# Fitting a minibinder to the strands of a YCII-related domain

How does a small helical protein grip a row of beta strands? Strands offer backbone groups that can form hydrogen bonds, and here they carry a mix of oily side chains, charged ones and glycines with no side chain at all. The target is a YCII-related domain-containing protein from Streptosporangiaceae, and the binder has 74 residues. All structures and binding outcomes below are computed, not measured.

Target: MRYLVSVIDDKSNPGSTDRQPAISAFNERLIAEGYWVFAGGLADTDAATVIDNRGEQAVFSDGPFVESKEYLAGVWVWEAPDLDVALKLAAEASKVCDRKIEVRPFQ

Starting binder: SANYPPFSSNELRQLIAVAAEILASGEFSPPMLDDFIGFIRQEARRAGNEERLREVEELYGRFLEAVAERERRQ

In silico complex, binder last:
Amino acid sequence: MRYLVSVIDDKSNPGSTDRQPAISAFNERLIAEGYWVFAGGLADTDAATVIDNRGEQAVFSDGPFVESKEYLAGVWVWEAPDLDVALKLAAEASKVCDRKIEVRPFQ
Amino acid sequence: SANYPPFSSNELRQLIAVAAEILASGEFSPPMLDDFIGFIRQEARRAGNEERLREVEELYGRFLEAVAERERRQ
């Protein structure tokens, strides 16, 4: 059974830590265990943009209020035997990404 | 080659619908959505599904227009 797994982030409180090594290791495990079908956006342009902009701190400014808005930071497609396995993987993914995870079964 | 069964026409429709929802939201990383649409295209080709392939190519055209418009506003 296939699952759409969405990685949700918040523009007002974007990721503060380089999660790419942990995300890469998790993807390698998903591939090795046969769950991985697709992954995109998790070595994302936002992180690369912040680093490439030579310390322009797009993530943090001295502004007193930042409008909060959730957005889609990444997408996986998984092949898993059932929803229970998919949800256990999603709980691990949430820790690895330090982000909310949404799981949608394909119909 | 892929180690999973080909996507059905209904599954391809759902993938296209999700990509269209992401595009319409305006809240996406362009490289991420480019990769995701490319994946759907590849799976539509692998399934031999000409209808879904036409739909994903139309979606990709809309994606390119949206990214170009976004860059003009910056």

Each trial changes the reference, meaning the best design so far, and is compared with it. Changed residues always belong to the binder.

## Trial 1: F39M

F39, on the binder's second helix, rests against the target's V37 and F38. Is it true that F39M leaves binding unaffected?

No, predicted binding drops. Methionine keeps the contact with F38 but loses V37, and the binder shifts. A flexible chain probably covers this pair less well than a broad ring.

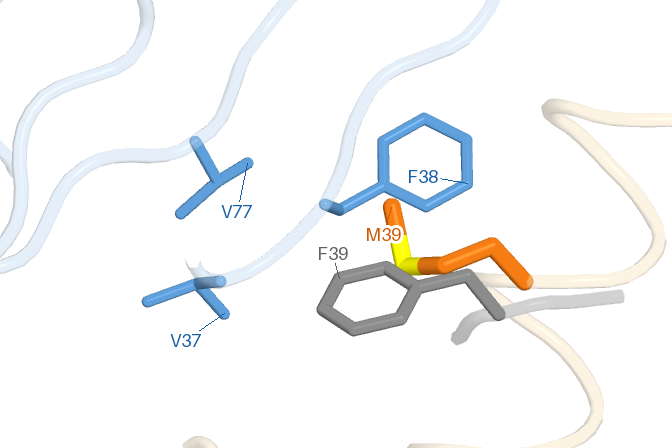
F39M beside target V37, F38 and V77, with the old side chain gray, the new one orange and target residues blue. Each close-up shows one of several predicted models, with close polar atoms joined by dashes; some don't hold up in repeat predictions, and the text doesn't count them.

## Trial 2: E11A and F36M

E11, on the first helix, forms a salt bridge with target R2, while F36, on the second, touches target F38 and V75. Would the E11A/F36M variant outcompete the reference?

No, it is predicted to lose badly, and no reliable bound arrangement emerges. A charge pair and an aromatic ring disappear together, so either could be responsible.

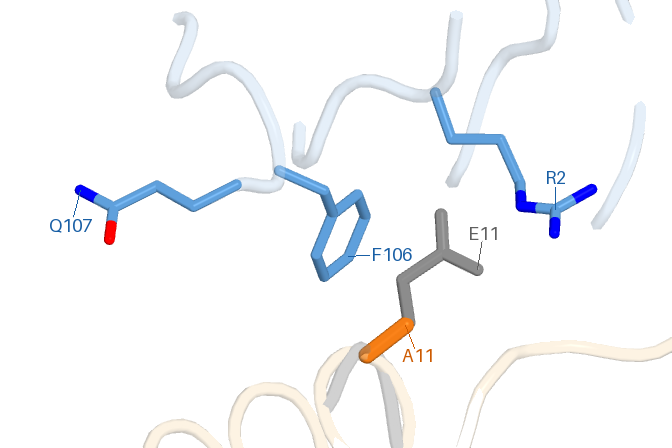
E11A, overlaid on the reference pose, near target R2, F106 and Q107.

## Trial 3: I22Q and P31A

I22, on the first helix, leans on target L72. P31, on the second, has no lasting target contact. Can I order I22Q with P31A without worrying about losing binding?

No, expected binding falls sharply, and the binder's placement becomes uncertain. A polar amide is a poor partner for leucine, which makes I22Q the likelier culprit, though the changes are not separated.

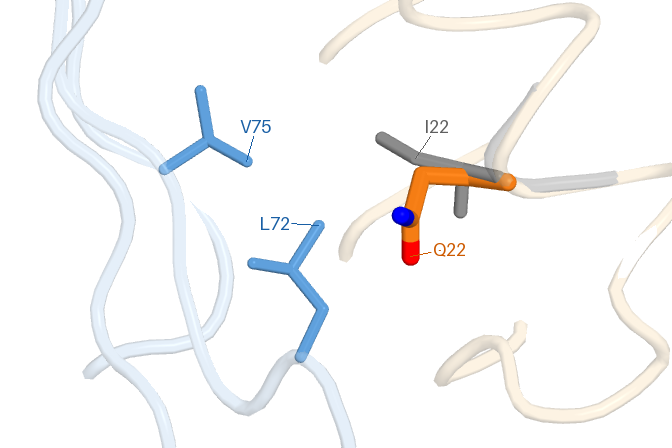
I22Q, overlaid on the reference pose, near target L72 and V75.

## Trial 4: F7I and P31L

F7, in the binder's opening loop, lies against target R2 and V37, while P31 has no regular partner. Judge the F7I/P31L variant: does binding drop?

No, predicted binding holds steady, and the reference stays. The binder shifts, I7 touches only R2, and L31 finds no partner. The ring at position 7 seems dispensable, at least in this pairing.

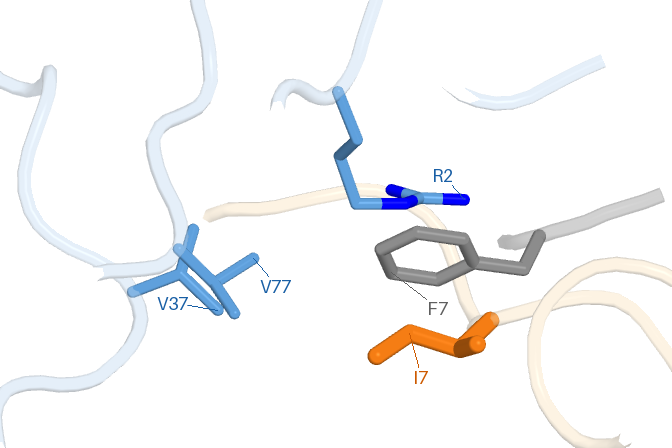
F7I beside target R2, V37 and V77.

## Trial 5: M32F

M32, on the second helix, lies over target G40, G41 and L72. Does M32F strengthen the binder's hold?

Yes, modelled binding strengthens, and this becomes the reference. F32 still covers both glycines and trades L72 for V75. As the pose adjusts, binder Y4 reaches target E79, and binder E27 loses its salt bridge to target K11. Glycines leave the strand's backbone exposed, and a flat ring probably suits that surface.

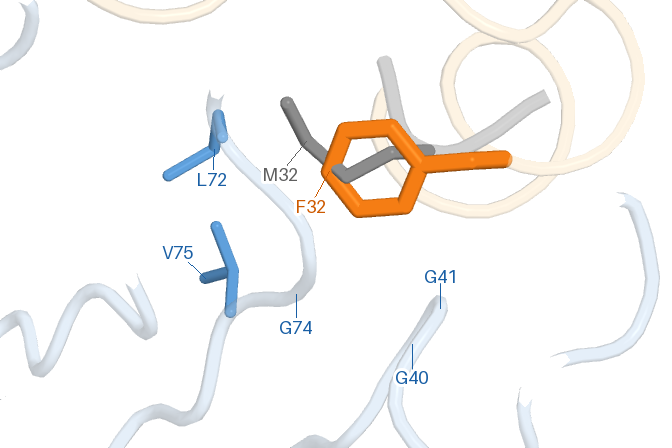
M32F among target G40, G41, L72 and V75.

## Trial 6: V18W

V18, on the first helix, touches target L4. Is it true that V18W leaves binding unaffected?

No, predicted binding drops steeply. Tryptophan reaches L72 and V75 as well as L4, but the binder moves. Its double ring may be too bulky for the space, so added contacts need not mean a better fit.

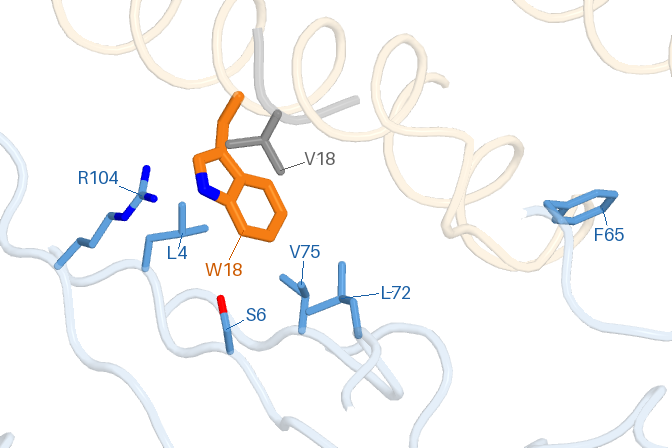
V18W among target L4, L72 and V75.

## Trial 7: I22T and F39D

I22 meets target L72, and F39 covers target V37 and F38. Would the I22T/F39D variant outcompete the reference?

No, it is expected to lose by a wide margin, with no trustworthy pose. Both changes put polar groups against oily surface. Stripping water from aspartate's charge may be especially costly, but the blame cannot be divided.

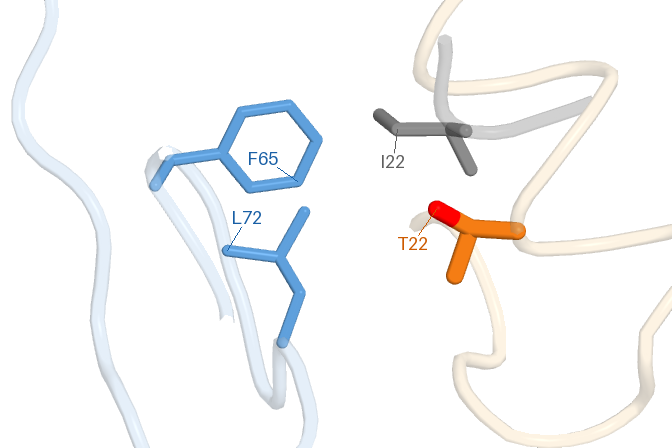
I22T, overlaid on the reference pose, near target F65 and L72.

## Trial 8: E27L

E27, in the loop between the helices, now has no consistent target contact. Can I order E27L without worrying about losing binding?

Yes, binding is predicted to hold steady, and the change is not kept. Leucine touches target I51 and Y71 to no clear benefit, perhaps because this edge of the site stays exposed to water.

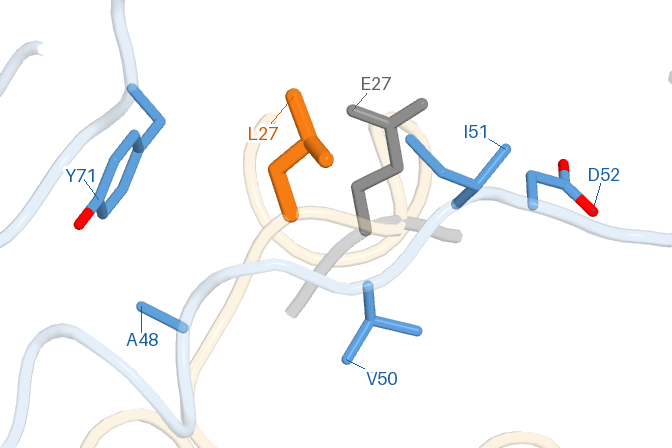
E27L near target I51 and Y71.

## Trial 9: P31A and F32H

P31 has no stable partner, while F32 covers target G40, G41 and V75. Judge the P31A/F32H variant: does binding drop?

Yes, computed binding drops. H32 touches G41 and hydrogen bonds to its backbone, but loses G40 and V75. The pose shifts, bringing binder E27 against target Y71, and A31 stays unpartnered. The new bond probably fails to repay the lost nonpolar contact, although P31A may contribute.

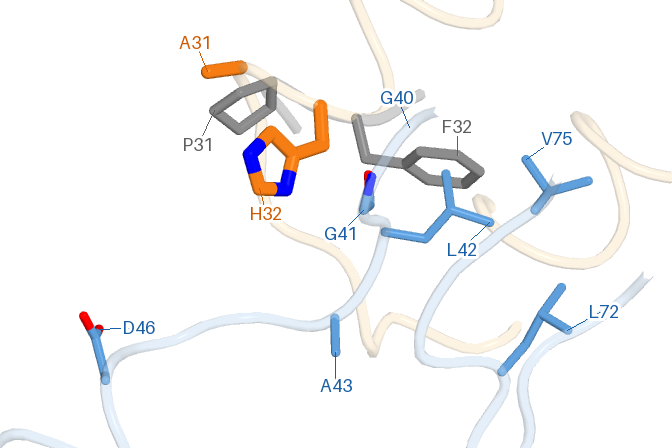
F32H and P31A near target G40, G41 and V75.

## Trial 10: F28Y and P31S

F28, in the connecting loop, only grazes target A48, and P31 makes no lasting contact. Does F28Y with P31S strengthen the binder's hold?

Yes, predicted binding strengthens, and both changes join the reference. Y28 merely brushes target L42 and S31 has no steady partner, so their own contacts explain little. However, F32 now also reaches target F38 and L42. The pair may help the loop and helix seat that ring.

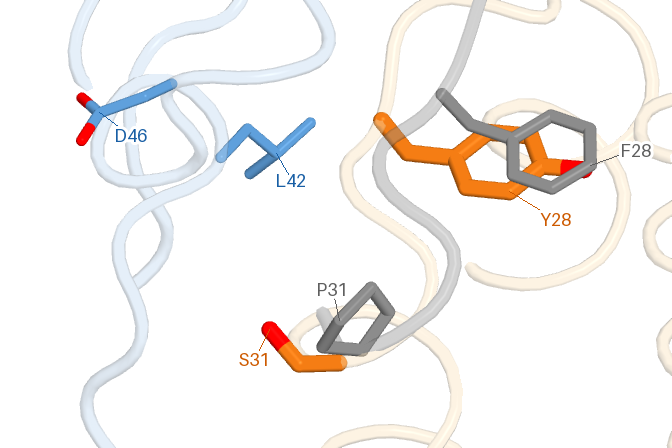
F28Y and P31S near target L42 and D46.

## Trial 11: Q14E and V18F

Q14, on the first helix, touches target F106 and Q107 and hydrogen bonds to the Q107 backbone. V18 meets target L4. Is it true that Q14E with V18F leaves binding unaffected?

No, predicted binding rises, and both changes carry forward. E14 keeps the F106 contact and the hydrogen bond, while F18 touches L4 and adds V75. Phenylalanine may fill a space that tryptophan overfills, though neither change is tested alone.

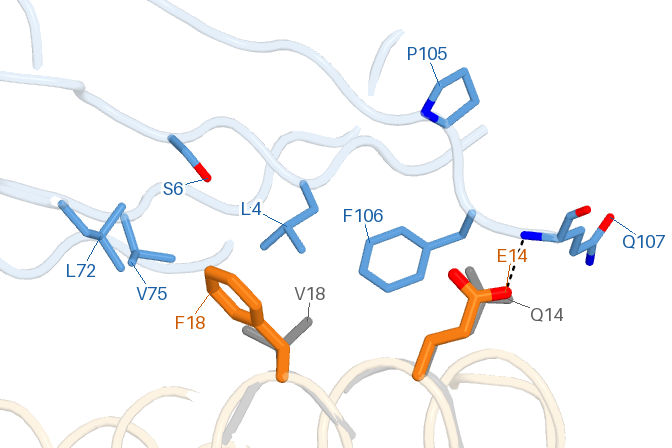
Q14E and V18F near target L4, V75, F106 and Q107.

## Trial 12: I22V and F32I

I22 touches target L72, and F32 spans target F38, G40, G41, L42 and V75. Would the I22V/F32I variant outcompete the reference?

No, it falls far behind in the prediction. V22 keeps L72, but I32 touches only G41 and A73. The binder slides, separating its Y4 from target E79 and its F18 from V75, and breaking the hydrogen bond from its P6 to R2. A branched side chain probably cannot lie flat over the glycines, though shortening I22 may also matter.

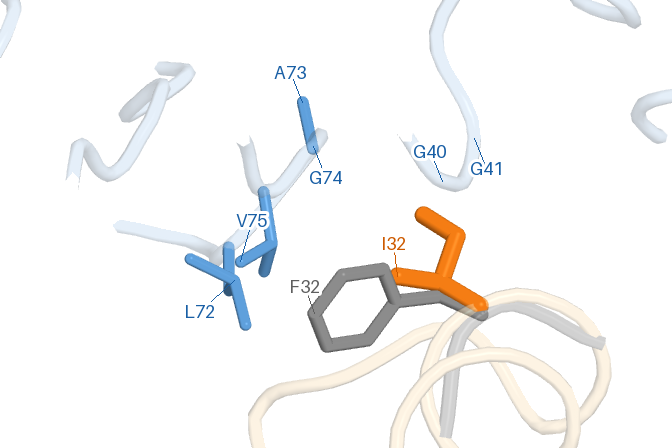
F32I near target G40, G41, A73 and V75, with the old binder overlaid on the new pose.

## Trial 13: F39K

F39 still rests on target V37 and F38. Can I order F39K without worrying about losing binding?

No, expected binding falls heavily. The binder adopts a different pose, with lysine touching only F38. As with methionine, the ring's breadth is gone, and a charge beside oily residues probably adds to the cost.

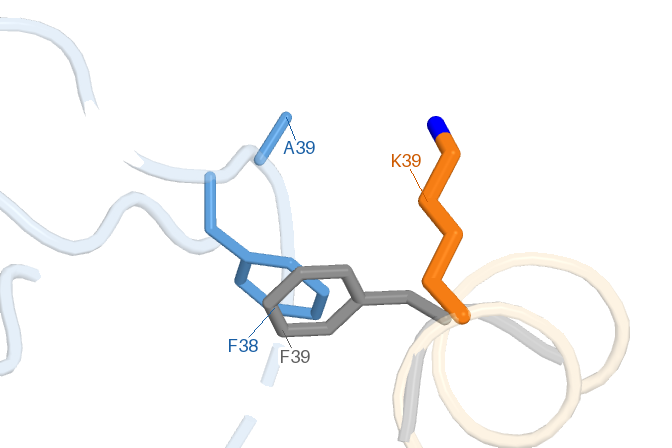
F39K near target F38 and A39, with the old binder overlaid on the new pose.

## Trial 14: S29L and Q74R

S29, in the connecting loop, forms a backbone-to-backbone hydrogen bond with target L42. Q74, the binder's last residue, has no steady contact. Judge the S29L/Q74R variant: does binding drop?

Yes, modelled binding drops. The hydrogen bond goes, L29 only skims target A43, and binder F36 loses target V75. R74 remains unpartnered. The likelier cause is leucine disturbing the loop shape that positions the backbone.

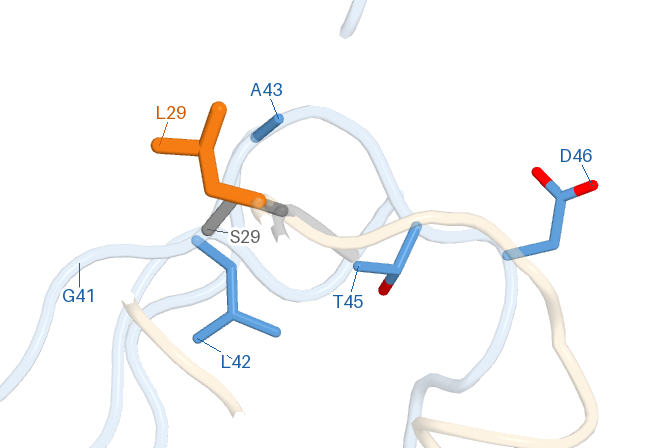
S29L near target L42 and A43.

## Trial 15: L15T

L15, on the first helix, sits against target F106. Does L15T strengthen the binder's hold?

No, predicted binding gets much weaker, and no dependable complex emerges. Threonine is shorter, more polar and less suited to helices, so it may both uncover F106 and unsettle the binder.

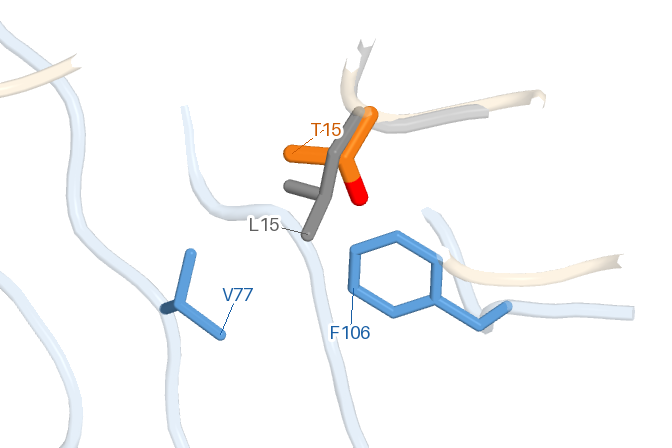
L15T, overlaid on the reference pose, near target V77 and F106.

## Trial 16: F36D

F36 contacts target F38 and V75. Is it true that F36D leaves binding unaffected?

No, computed binding plunges, and the binder has no convincing placement. Aspartate probably leaves a gap and strands a charge in the oily middle of the interface.

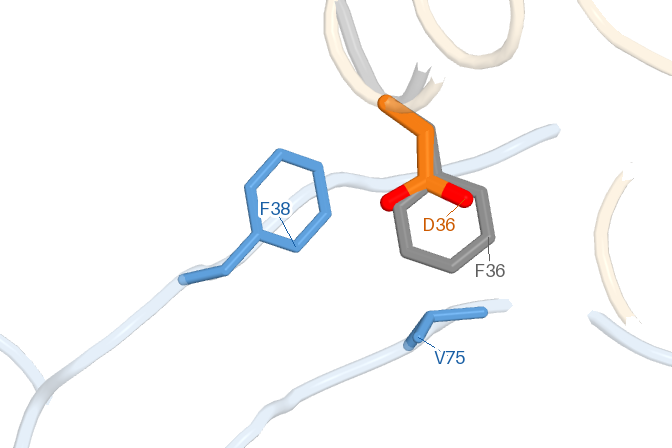
F36D, overlaid on the reference pose, near target F38 and V75.

## Trial 17: Y4K and E11S

Y4, in the opening loop, touches target V37 and E79. E11 pairs with target R2 and touches F106. Would the Y4K/E11S variant outcompete the reference?

No, it is predicted to lose heavily, with its pose unresolved. Both variants that remove E11 fare badly, suggesting that its salt bridge matters, but each carries another change.

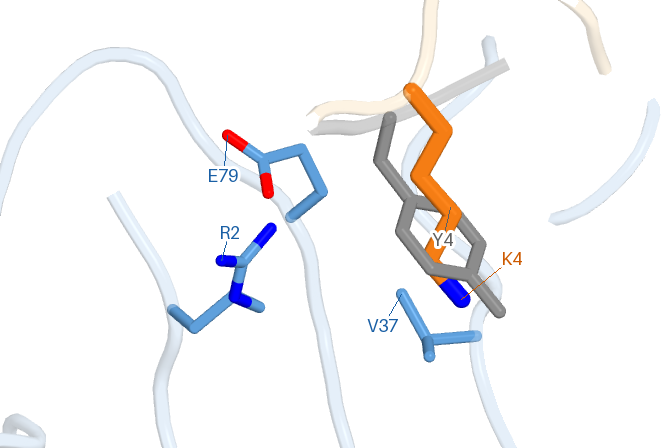
Y4K, overlaid on the reference pose, near target R2, V37 and E79.

## What this target wants

The best design comes from trial 11 and carries Q14E, V18F, F28Y, P31S and M32F. It is predicted to bind far better than the start, with a confidently modelled interface.

Final binder: SANYPPFSSNELRELIAFAAEILASGEYSPSFLDDFIGFIRQEARRAGNEERLREVEELYGRFLEAVAERERRQ

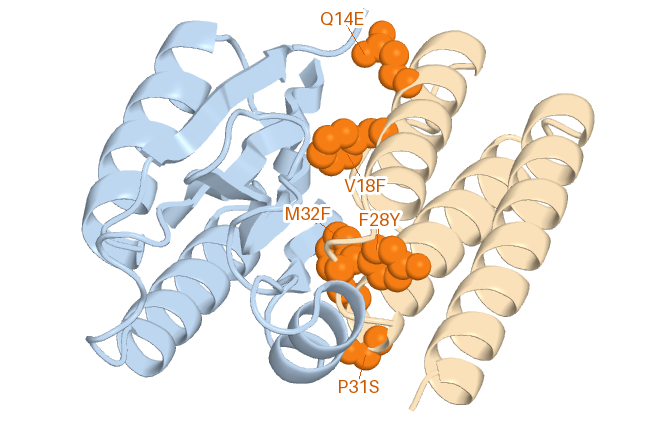
The final complex, with the target pale blue, the binder pale orange and side chains that differ from the start as orange spheres.

The predictions favor a nonpolar center rich in phenylalanine. Binder F32 lies over target G40 and G41, F36 meets F38 and V75, and F39 covers V37 and F38. From the first helix, L15 meets target F106, F18 reaches L4 and V75, and I22 touches L72.

Around that center, they favor keeping binder E11 opposite target R2, Y4 against V37 and E79, and the backbone hydrogen bonds from P5 and P6 to R2 and from S29 to L42. E14 and the Y28/S31 pair belong to the best design, though their individual worth is unresolved. Positions 7 and 27 appear more forgiving.

The predictions argue against polar or charged side chains in the oily center, flexible or branched replacements for its rings, and tryptophan at position 18.